Q: The target is a bacterial electron transfer flavoprotein alpha/beta-subunit N-terminal domain-containing protein.

Target sequence: MSDTKKIAVIVRDRPGEALRVSGGLTLADDTVDVFILDRKLDKANPEIAAPLELVNELELKTYSNNPDNGATTLTLDEMAKKLLEYDVVVPY

Starting minibinder: QTLKEKVIDFHAAEMPPEAARILREFGKNPTLSKKQKRILRRAILENMSEGSAFAMKYFIDKMPN

Co-folded model of the target and the binder:
């Protein structure tokens, strides 16, 4: 029996931290999906770009209410419903 | 290079050299001594960002011995 979790990481106030958490949580074989709220990620900032590259290399599912983030676009209401599918939600 | 090794290398870059070597060697040999765990836990506490520290503590605490 697996004790793996389905984890949602919320990228909100500290995008570099949230993306680092997202990558690191995969080491324990949990499923990790990334939800990017509101702000466009500042890809010129290496503290964001580097962990974002890791998230992309891991092929983690990413969602955002901002279409400029290059993730699957969902409204806030759609994200709220989708977040109910997760065992753990980790906001940053 | 495996995806797990990429994640390990990414986080090892936030650590001082001794701890980084232990973390990378762990990816090849999944056992750690008590001393090695102590070195890693100290490095995590003293050097890593809050998010990275959370993820690494979670990972290390799930490892056998």
């Amino acid at each position: 029996m697996s004790d793996t979790k389905k984890i949602a990481v919320i990228v909100r106030d500290r995008p570099g931290e949230a993306l680092r958490v997202s990558g690191g949580l995969t080491l324990a074989d949990d499923t990790v999906d990334v939800f990017i709220l509101d702000r466009k990620l500042d890809k010129a900032n290496p503290e964001i770009a580097a962990p974002l590259e890791l998230v992309n290399e891991l092929e983690l599912k990413t969602y955002s209410n901002n279409p400029d983030n290059g993730a699957t676009t969902l409204t806030l209401d759609e994200m709220a419903k989708k977040l109910l599918e997760y065992d753990v939600v980790v906001p940053y | 290079q495996t995806l797990k090794e990429k994640v390990i290398d990414f986080h090892a870059a936030e650590m001082p050299p001794e701890a980084a070597r232990i973390l990378r060697e762990f990816g090849k040999n999944p056992t750690l001594s008590k001393k090695q765990k102590r070195i890693l836990r100290r490095a995590i506490l003293e050097n890593m960002s809050e998010g990275s520290a959370f993820a690494m503590k979670y990972f290390i605490d799930k490892m056998p011995n």

A: All structures and binding outcomes here are computed predictions, not measurements.

Q: What happens with tryptophan in place of Lys6 and phenylalanine in place of Ile8, in the binder's first helix?

A: Lys6 grazes target Leu54 and Glu57, and Ile8 rests on target Leu27. Computed binding goes down. No reliable pose emerges, so crowding by the rings is only a guess.

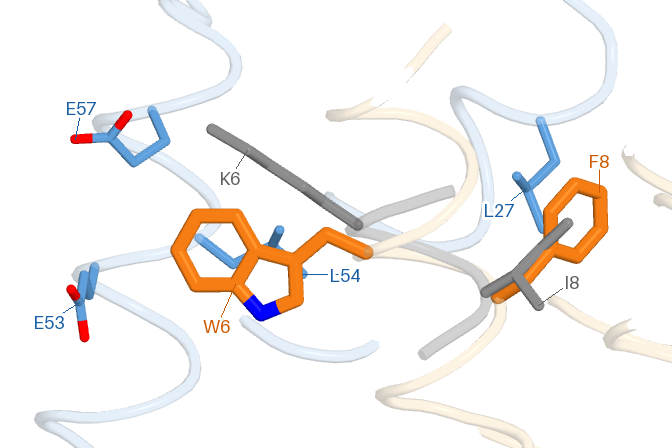
Tryptophan in place of Lys6 and phenylalanine in place of Ile8, with old side chains gray, new ones orange, and target Leu27, Leu54 and Glu57 blue. In every panel, a dashed line is a polar contact in that particular model; the text counts only contacts that most of the models share.

Q: And leucine in place of Lys4, with tyrosine in place of Gly51?

A: Lys4 touches target Leu27, while Gly51, in the fourth helix, makes a backbone hydrogen bond to target Glu17. Predicted affinity is lower. The binder's placement is uncertain, but a ring may not fit where glycine sits.

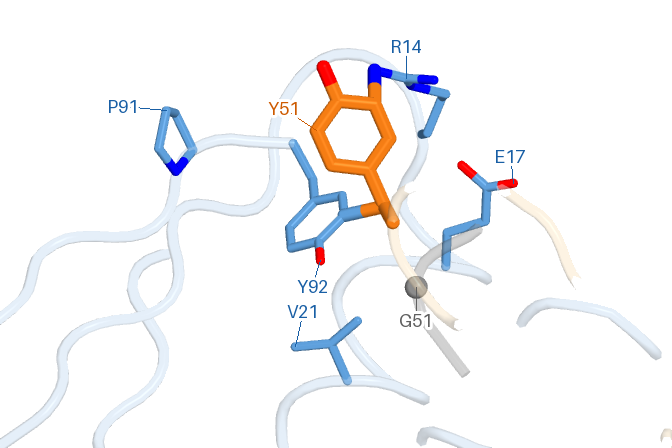
Tyrosine in place of Gly51, with target Arg14, Glu17 and Val21.

Q: What about isoleucine in place of Val7 and aspartate in place of Glu50?

A: Val7 lies against target Leu27 and Leu58, and Glu50 forms a salt bridge with target Arg14. The pair is predicted to be deleterious. Both swaps are conservative, and there is no dependable structure to explain the loss.

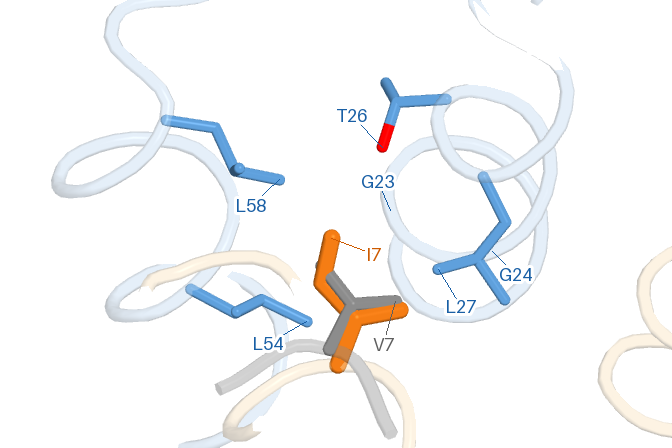
Isoleucine in place of Val7, with target Leu27, Leu54 and Leu58.

Q: Glutamate in place of Lys34, and arginine in place of Tyr58?

A: Lys34, in the third helix, has no steady contact. Tyr58, in the fourth, touches target Leu25 and Ala28 and hydrogen-bonds to Asp30. The variant is predicted to be neutral and is not kept. Arg58 makes a salt bridge with target Asp30 and a hydrogen bond to the backbone of Asp3, perhaps offsetting the lost ring packing.

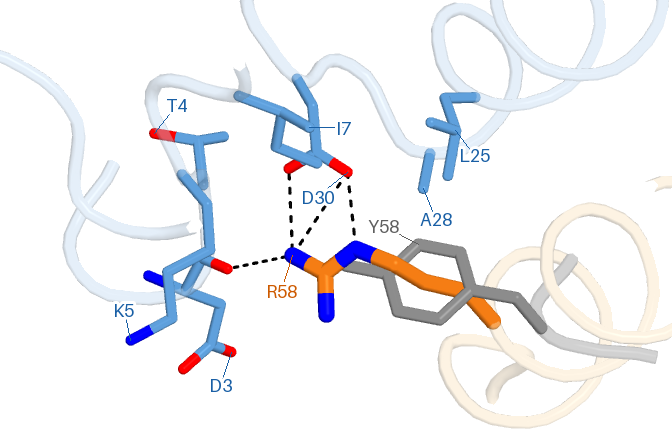
Arginine in place of Tyr58, with target Asp3, Leu25, Ala28 and Asp30.

Q: How about asparagine in place of Lys6, isoleucine in place of both Glu14 and Ala55, and lysine in place of Ser49?

A: Lys6 skims the target, Glu14 pairs with target Arg20, Ala55 sits against target Gly24, and loop residue Ser49 hydrogen-bonds to target Glu17. This variant is inferior by the score. Its pose is unclear, though lost polar bonds or bulk at position 55 could contribute.

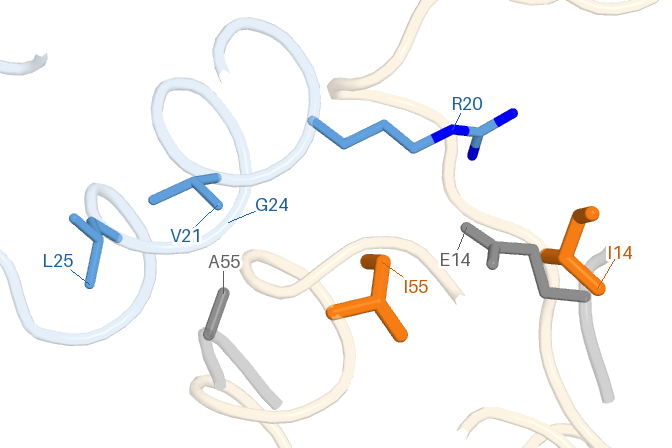
Isoleucine in place of Ala55 and Glu14, overlaid on the earlier pose, with target Arg20 and Gly24.

Q: Glutamate in place of Val7, asparagine in place of both Ser49 and Glu50, and valine in place of Ala55?

A: In that order, the old residues meet the target's Leu27 and Leu58, its Glu17, its Arg14 and its Gly24. Computed binding goes down sharply, leaving no trustworthy pose. Putting a charge among leucines while removing a salt bridge is a plausible cause.

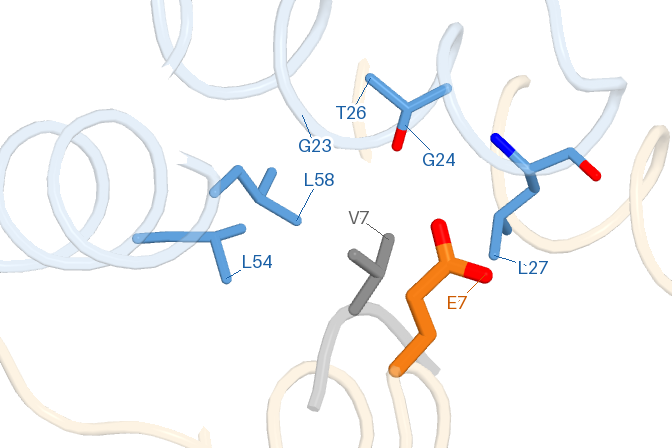
Glutamate in place of Val7, overlaid on the earlier pose, with target Leu27 and Leu58.

Q: What does valine in place of Phe10 do, alongside asparagine in place of Tyr58?

A: Phe10 covers target Arg20, Ala50, Pro51 and Leu54, and Tyr58 meets target Leu25, Ala28 and Asp30. Predicted affinity is about the same, so the starting design remains the running best. Val10 retains only target Arg20, and Asn58 only target Leu25. New contacts may compensate, including binder Val7 against target Gly23 and a hydrogen bond from binder His11 to the backbone of target Arg20.

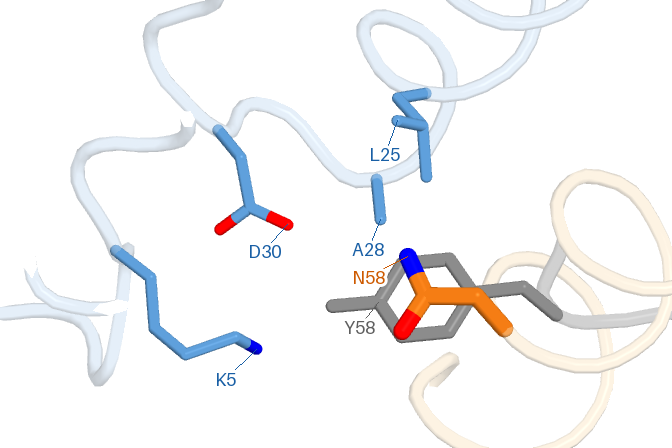
Asparagine in place of Tyr58, with target Leu25, Ala28 and Asp30.

Q: Leucine in place of Lys4, now with tyrosine in place of Glu14?

A: Lys4 leans on target Leu27, and Glu14 pairs with target Arg20. The combination is predicted to be damaging. The new contacts are uncertain, but tyrosine's inability to form that salt bridge may matter.

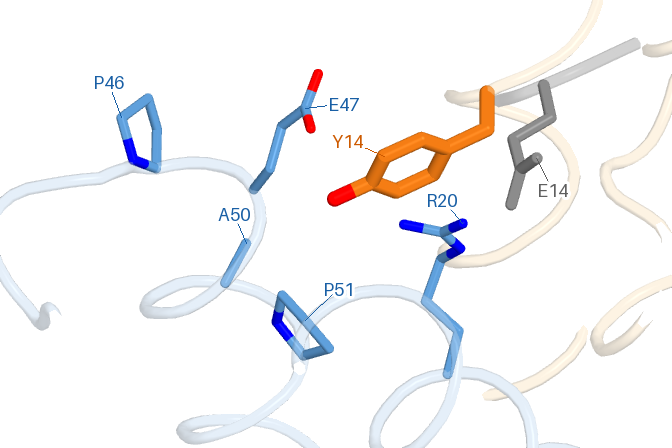
Tyrosine in place of Glu14, with target Arg20, Glu47 and Pro51.

Q: Arginine in place of Lys6, leucine in place of Val7, tryptophan in place of Glu14 and tyrosine in place of Ser49?

A: Lys6 brushes target Leu54 and Glu57, Val7 meets target Leu27 and Leu58, and Glu14 and Ser49 bond to target Arg20 and Glu17 respectively. Predicted affinity is lower, and the pose is unresolved. Losing Glu14 is again a suspect, though not an isolated one.

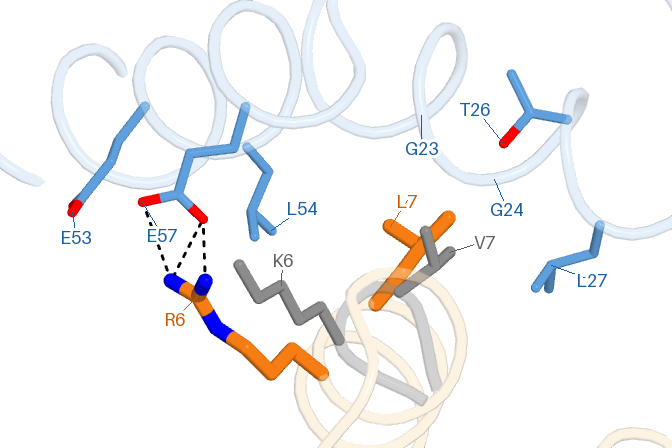
Leucine in place of Val7 and arginine in place of Lys6, with target Leu27, Leu54 and Glu57.

Q: What about aspartate in place of Glu50 with tyrosine in place of Phe59?

A: From the fourth helix, Glu50 pairs with target Arg14 and Phe59 rests on target Leu27. Computed binding goes up, making this the running best. Tyr59 keeps the packing, while Asp50 keeps the salt bridge and adds a backbone hydrogen bond to target Glu17. The shorter acid may seat the helix better, although either swap could be responsible. This casts suspicion on Ile7 in the earlier aspartate variant.

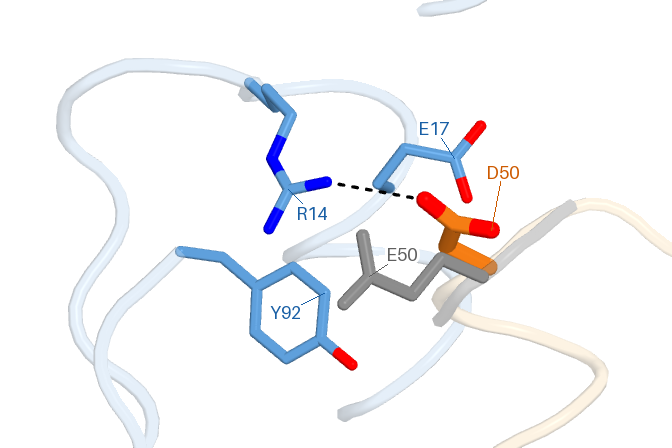
Aspartate in place of Glu50, with target Arg14, Glu17 and Tyr92.

Q: Lysine in place of Glu14, and asparagine in place of Asp50?

A: These binder acids pair with target Arg20 and Arg14 respectively. By the score, the variant is inferior. The binder adopts a different pose, with Lys14 against target Arg20 and Asn50 engaging target Glu17. Both salt bridges are gone, which probably explains the decline.

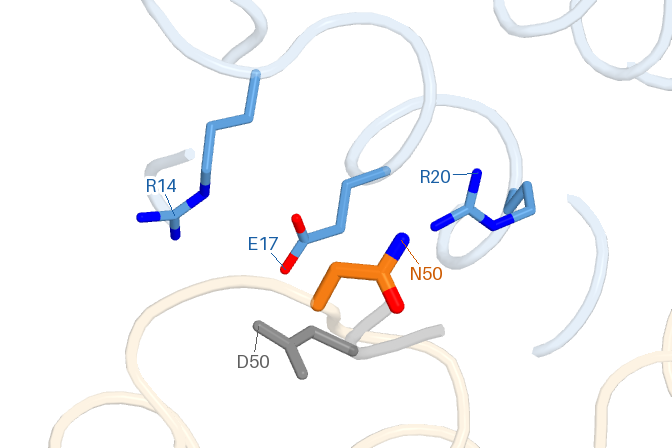
Asparagine in place of Asp50, with target Arg14, Glu17 and Arg20.

Q: Glutamate in place of both His11 and Asp50, proline in place of Glu14, and lysine in place of Ser49?

A: His11 touches target Arg20 and Gly24, Glu14 and Asp50 hold the arginine salt bridges, and Ser49 and Asp50 bond to target Glu17. The set is predicted to be severely damaging. No convincing pose remains; proline may distort the first helix as well as removing a charge pair.

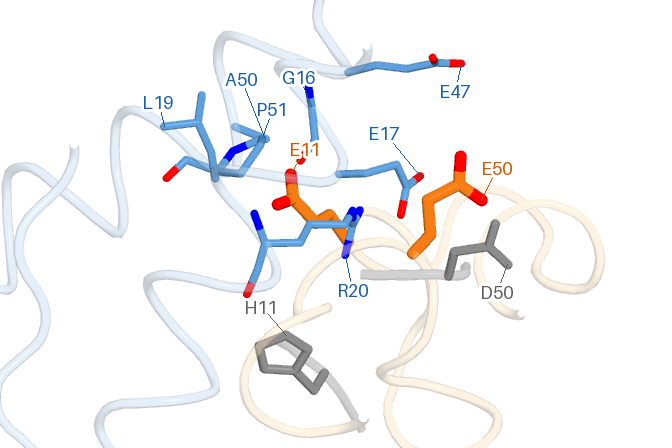
Glutamate in place of His11 and Asp50, overlaid on the earlier pose, with target Glu17 and Arg20.

Q: How does methionine in place of Lys6 fare, with asparagine in place of Tyr58?

A: In the running best, Lys6 forms a salt bridge with target Glu57, and Tyr58 meets target Leu25, Ala28 and Asp30. The swaps are predicted to be neutral and are not carried forward. Met6 lies along target Leu54 and Glu57, while Asn58 keeps only target Leu25. Methionine's nonpolar packing may balance the losses.

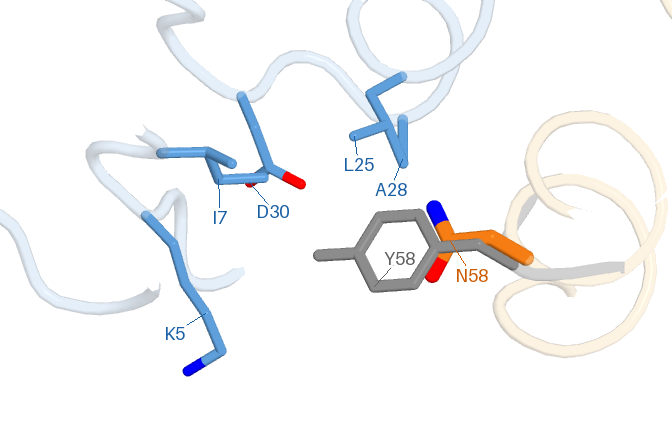
Asparagine in place of Tyr58, with target Ile7, Leu25, Ala28 and Asp30.

Q: Isoleucine in place of Lys4, valine in place of Ile8, arginine in place of Ser49 and serine in place of Ala55?

A: Lys4 and Ile8 touch target Leu27, Ser49 bonds to target Glu17, and Ala55 meets target Gly24. Computed binding goes down. Of the new residues, only Ile4 stays in steady contact, and binder Asp50 and Gly51 lose their bonds too. The start of the fourth helix seems to loosen from the target.

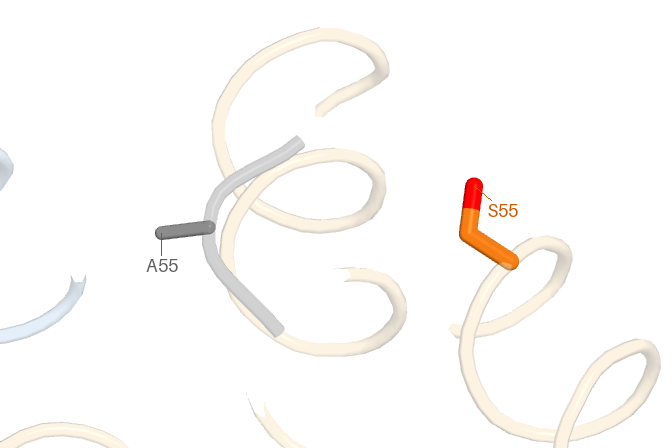
Serine in place of Ala55, with the old binder overlaid on the new pose and no target residue near enough to draw.

Q: And tryptophan in place of both Phe10 and Gly51?

A: Phe10 spans target Arg20, Ala50, Pro51 and Leu54, and the Gly51 backbone bonds to target Glu17. Predicted affinity is far lower, with no credible placement. Both variants with a ring at position 51 lose ground, suggesting limited room, though neither isolates that swap.

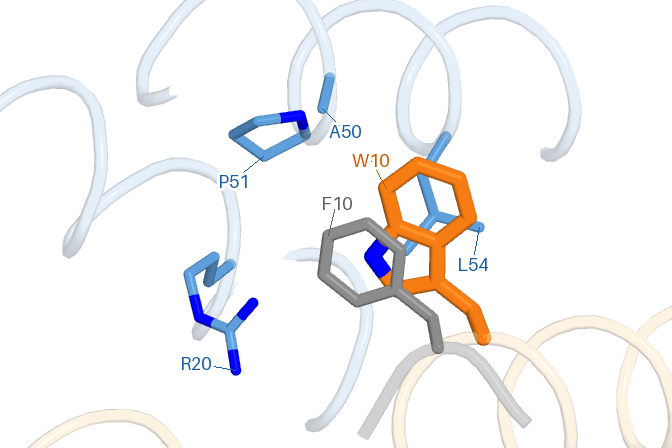
Tryptophan in place of Phe10, with target Arg20, Ala50, Pro51 and Leu54.

Q: Glutamate in place of Asp61, and asparagine in place of Pro64?

A: Neither Asp61, late in the fourth helix, nor Pro64, in the following loop, steadily touches the target. The pair is predicted to be strongly beneficial and joins the running best. The new residues make no steady contact either, but binder Met63 gains target Ala28 and Val7 gains target Leu54, while Lys4 loses target Leu27. The contacts hardly explain so large a gain. Glutamate favors helices more than aspartate does, and removing proline frees the backbone, so the helix end may settle better.

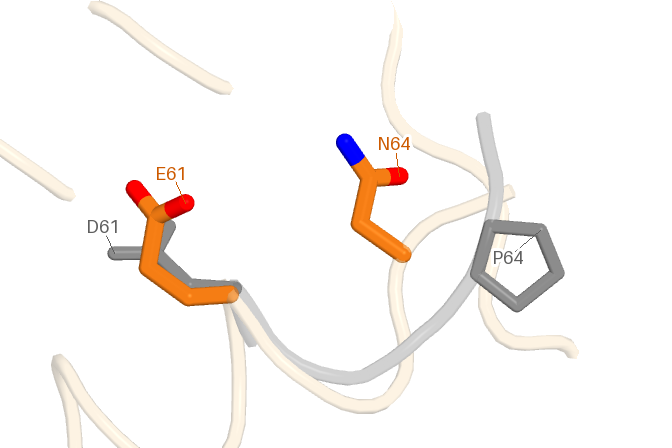
Glutamate in place of Asp61 and asparagine in place of Pro64, with no target residue near enough to draw.

Q: What about alanine in place of Val7 and glutamate in place of Lys62?

A: Val7 nestles among target Leu27, Leu54 and Leu58, while Lys62 touches target Ala28 and pairs with Asp30. Computed binding goes down steeply. The pose is unreliable, but alanine may leave a gap, and glutamate may repel target Asp30.

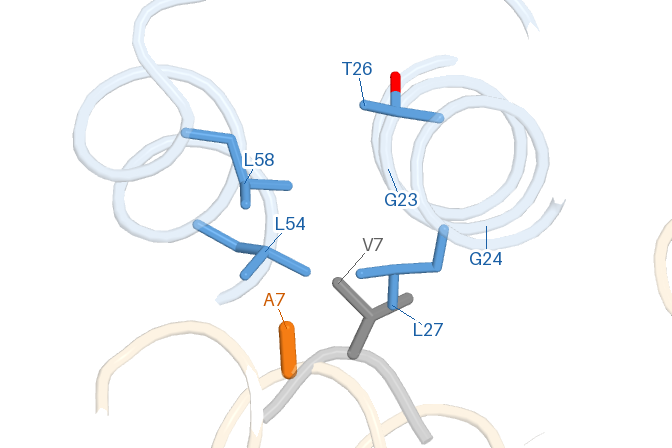
Alanine in place of Val7, with target Leu27, Leu54 and Leu58.

Q: Glutamate in place of both Lys34 and Arg41, leucine in place of Lys37, and tyrosine in place of Ser49?

A: The three third-helix residues have no lasting target contact, and Ser49 hydrogen-bonds to target Glu17. Superior by the score, this variant becomes the running best. Tyr49 lies against target Arg20 and the other three remain out of contact, while binder Val7 loses target Leu54 and Phe54 loses target Leu25. A ring against arginine may help, but so may the altered surface charge, and Tyr49 also appears in an earlier losing variant that lacks Glu14.

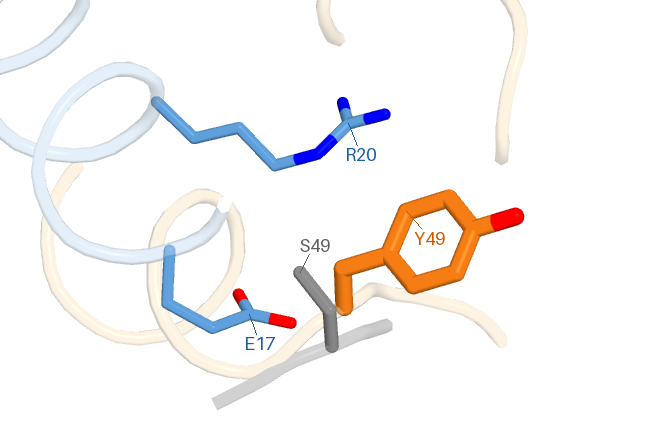
Tyrosine in place of Ser49, with target Glu17 and Arg20.

Q: Alanine in place of Lys4, and leucine in place of Tyr49?

A: Lys4 now only grazes target Leu27, and Tyr49 rests on target Arg20. The pair is predicted to be highly deleterious. Ala4 and Leu49 keep the same partners, so the contacts do not explain it. A flat, polar ring may suit arginine better than leucine does, though every variant replacing Lys4 also loses ground.

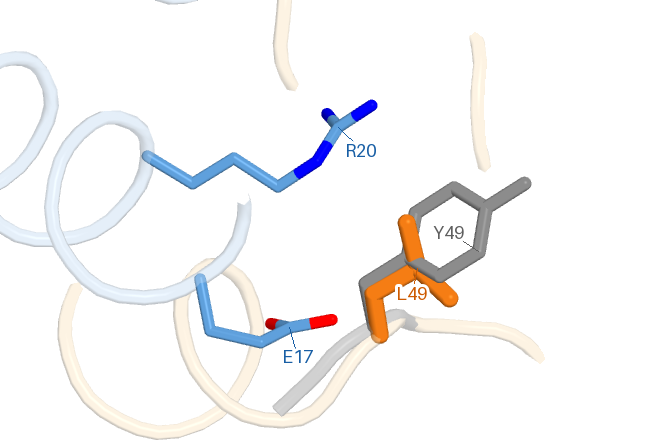
Leucine in place of Tyr49, with target Glu17 and Arg20.

Q: Which design is best overall?

A: It carries Glu34, Leu37, Glu41, Tyr49, Asp50, Tyr59, Glu61 and Asn64. Its predicted affinity is far higher than the starting design's, and its interface is modelled with confidence.

Best sequence: QTLKEKVIDFHAAEMPPEAARILREFGKNPTLSEKQLRILERAILENMYDGSAFAMKYYIEKMNN

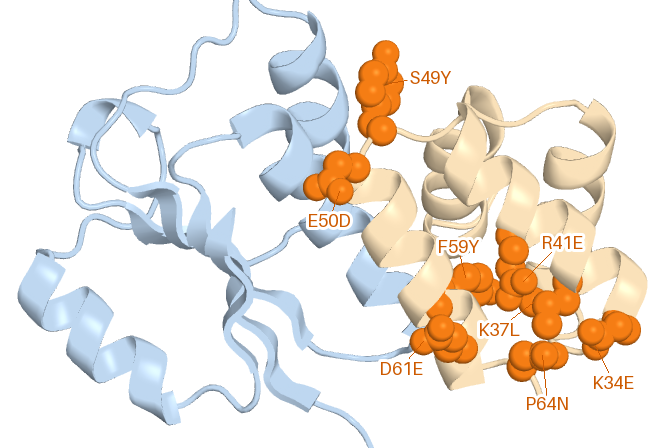
The whole final complex, with the target pale blue, the binder pale orange and side chains that differ from the start as orange spheres.

Q: What does this target want from a binder?

A: The predictions favor two helices covering a nonpolar patch. Binder Val7, Ile8, Met56 and Tyr59 surround target Leu27, Phe10 reaches target Leu54, and small Ala55 fits against target Val21 and Gly24. Around that patch, they favor complementary charges: acids at binder positions 14 and 50 for target Arg20 and Arg14, and lysine at 62 for target Asp30. Tyrosine at 49 and the pairing of Glu61 with Asn64 are favored too, while binder positions 6, 10 and 58 tolerate some variety.

Because the swaps come in groups, individual lessons remain inferences. The predictions argue against removing the two interface acids, reversing the charge of binder Lys62, replacing Val7, or adding bulk at Gly51 or Ala55.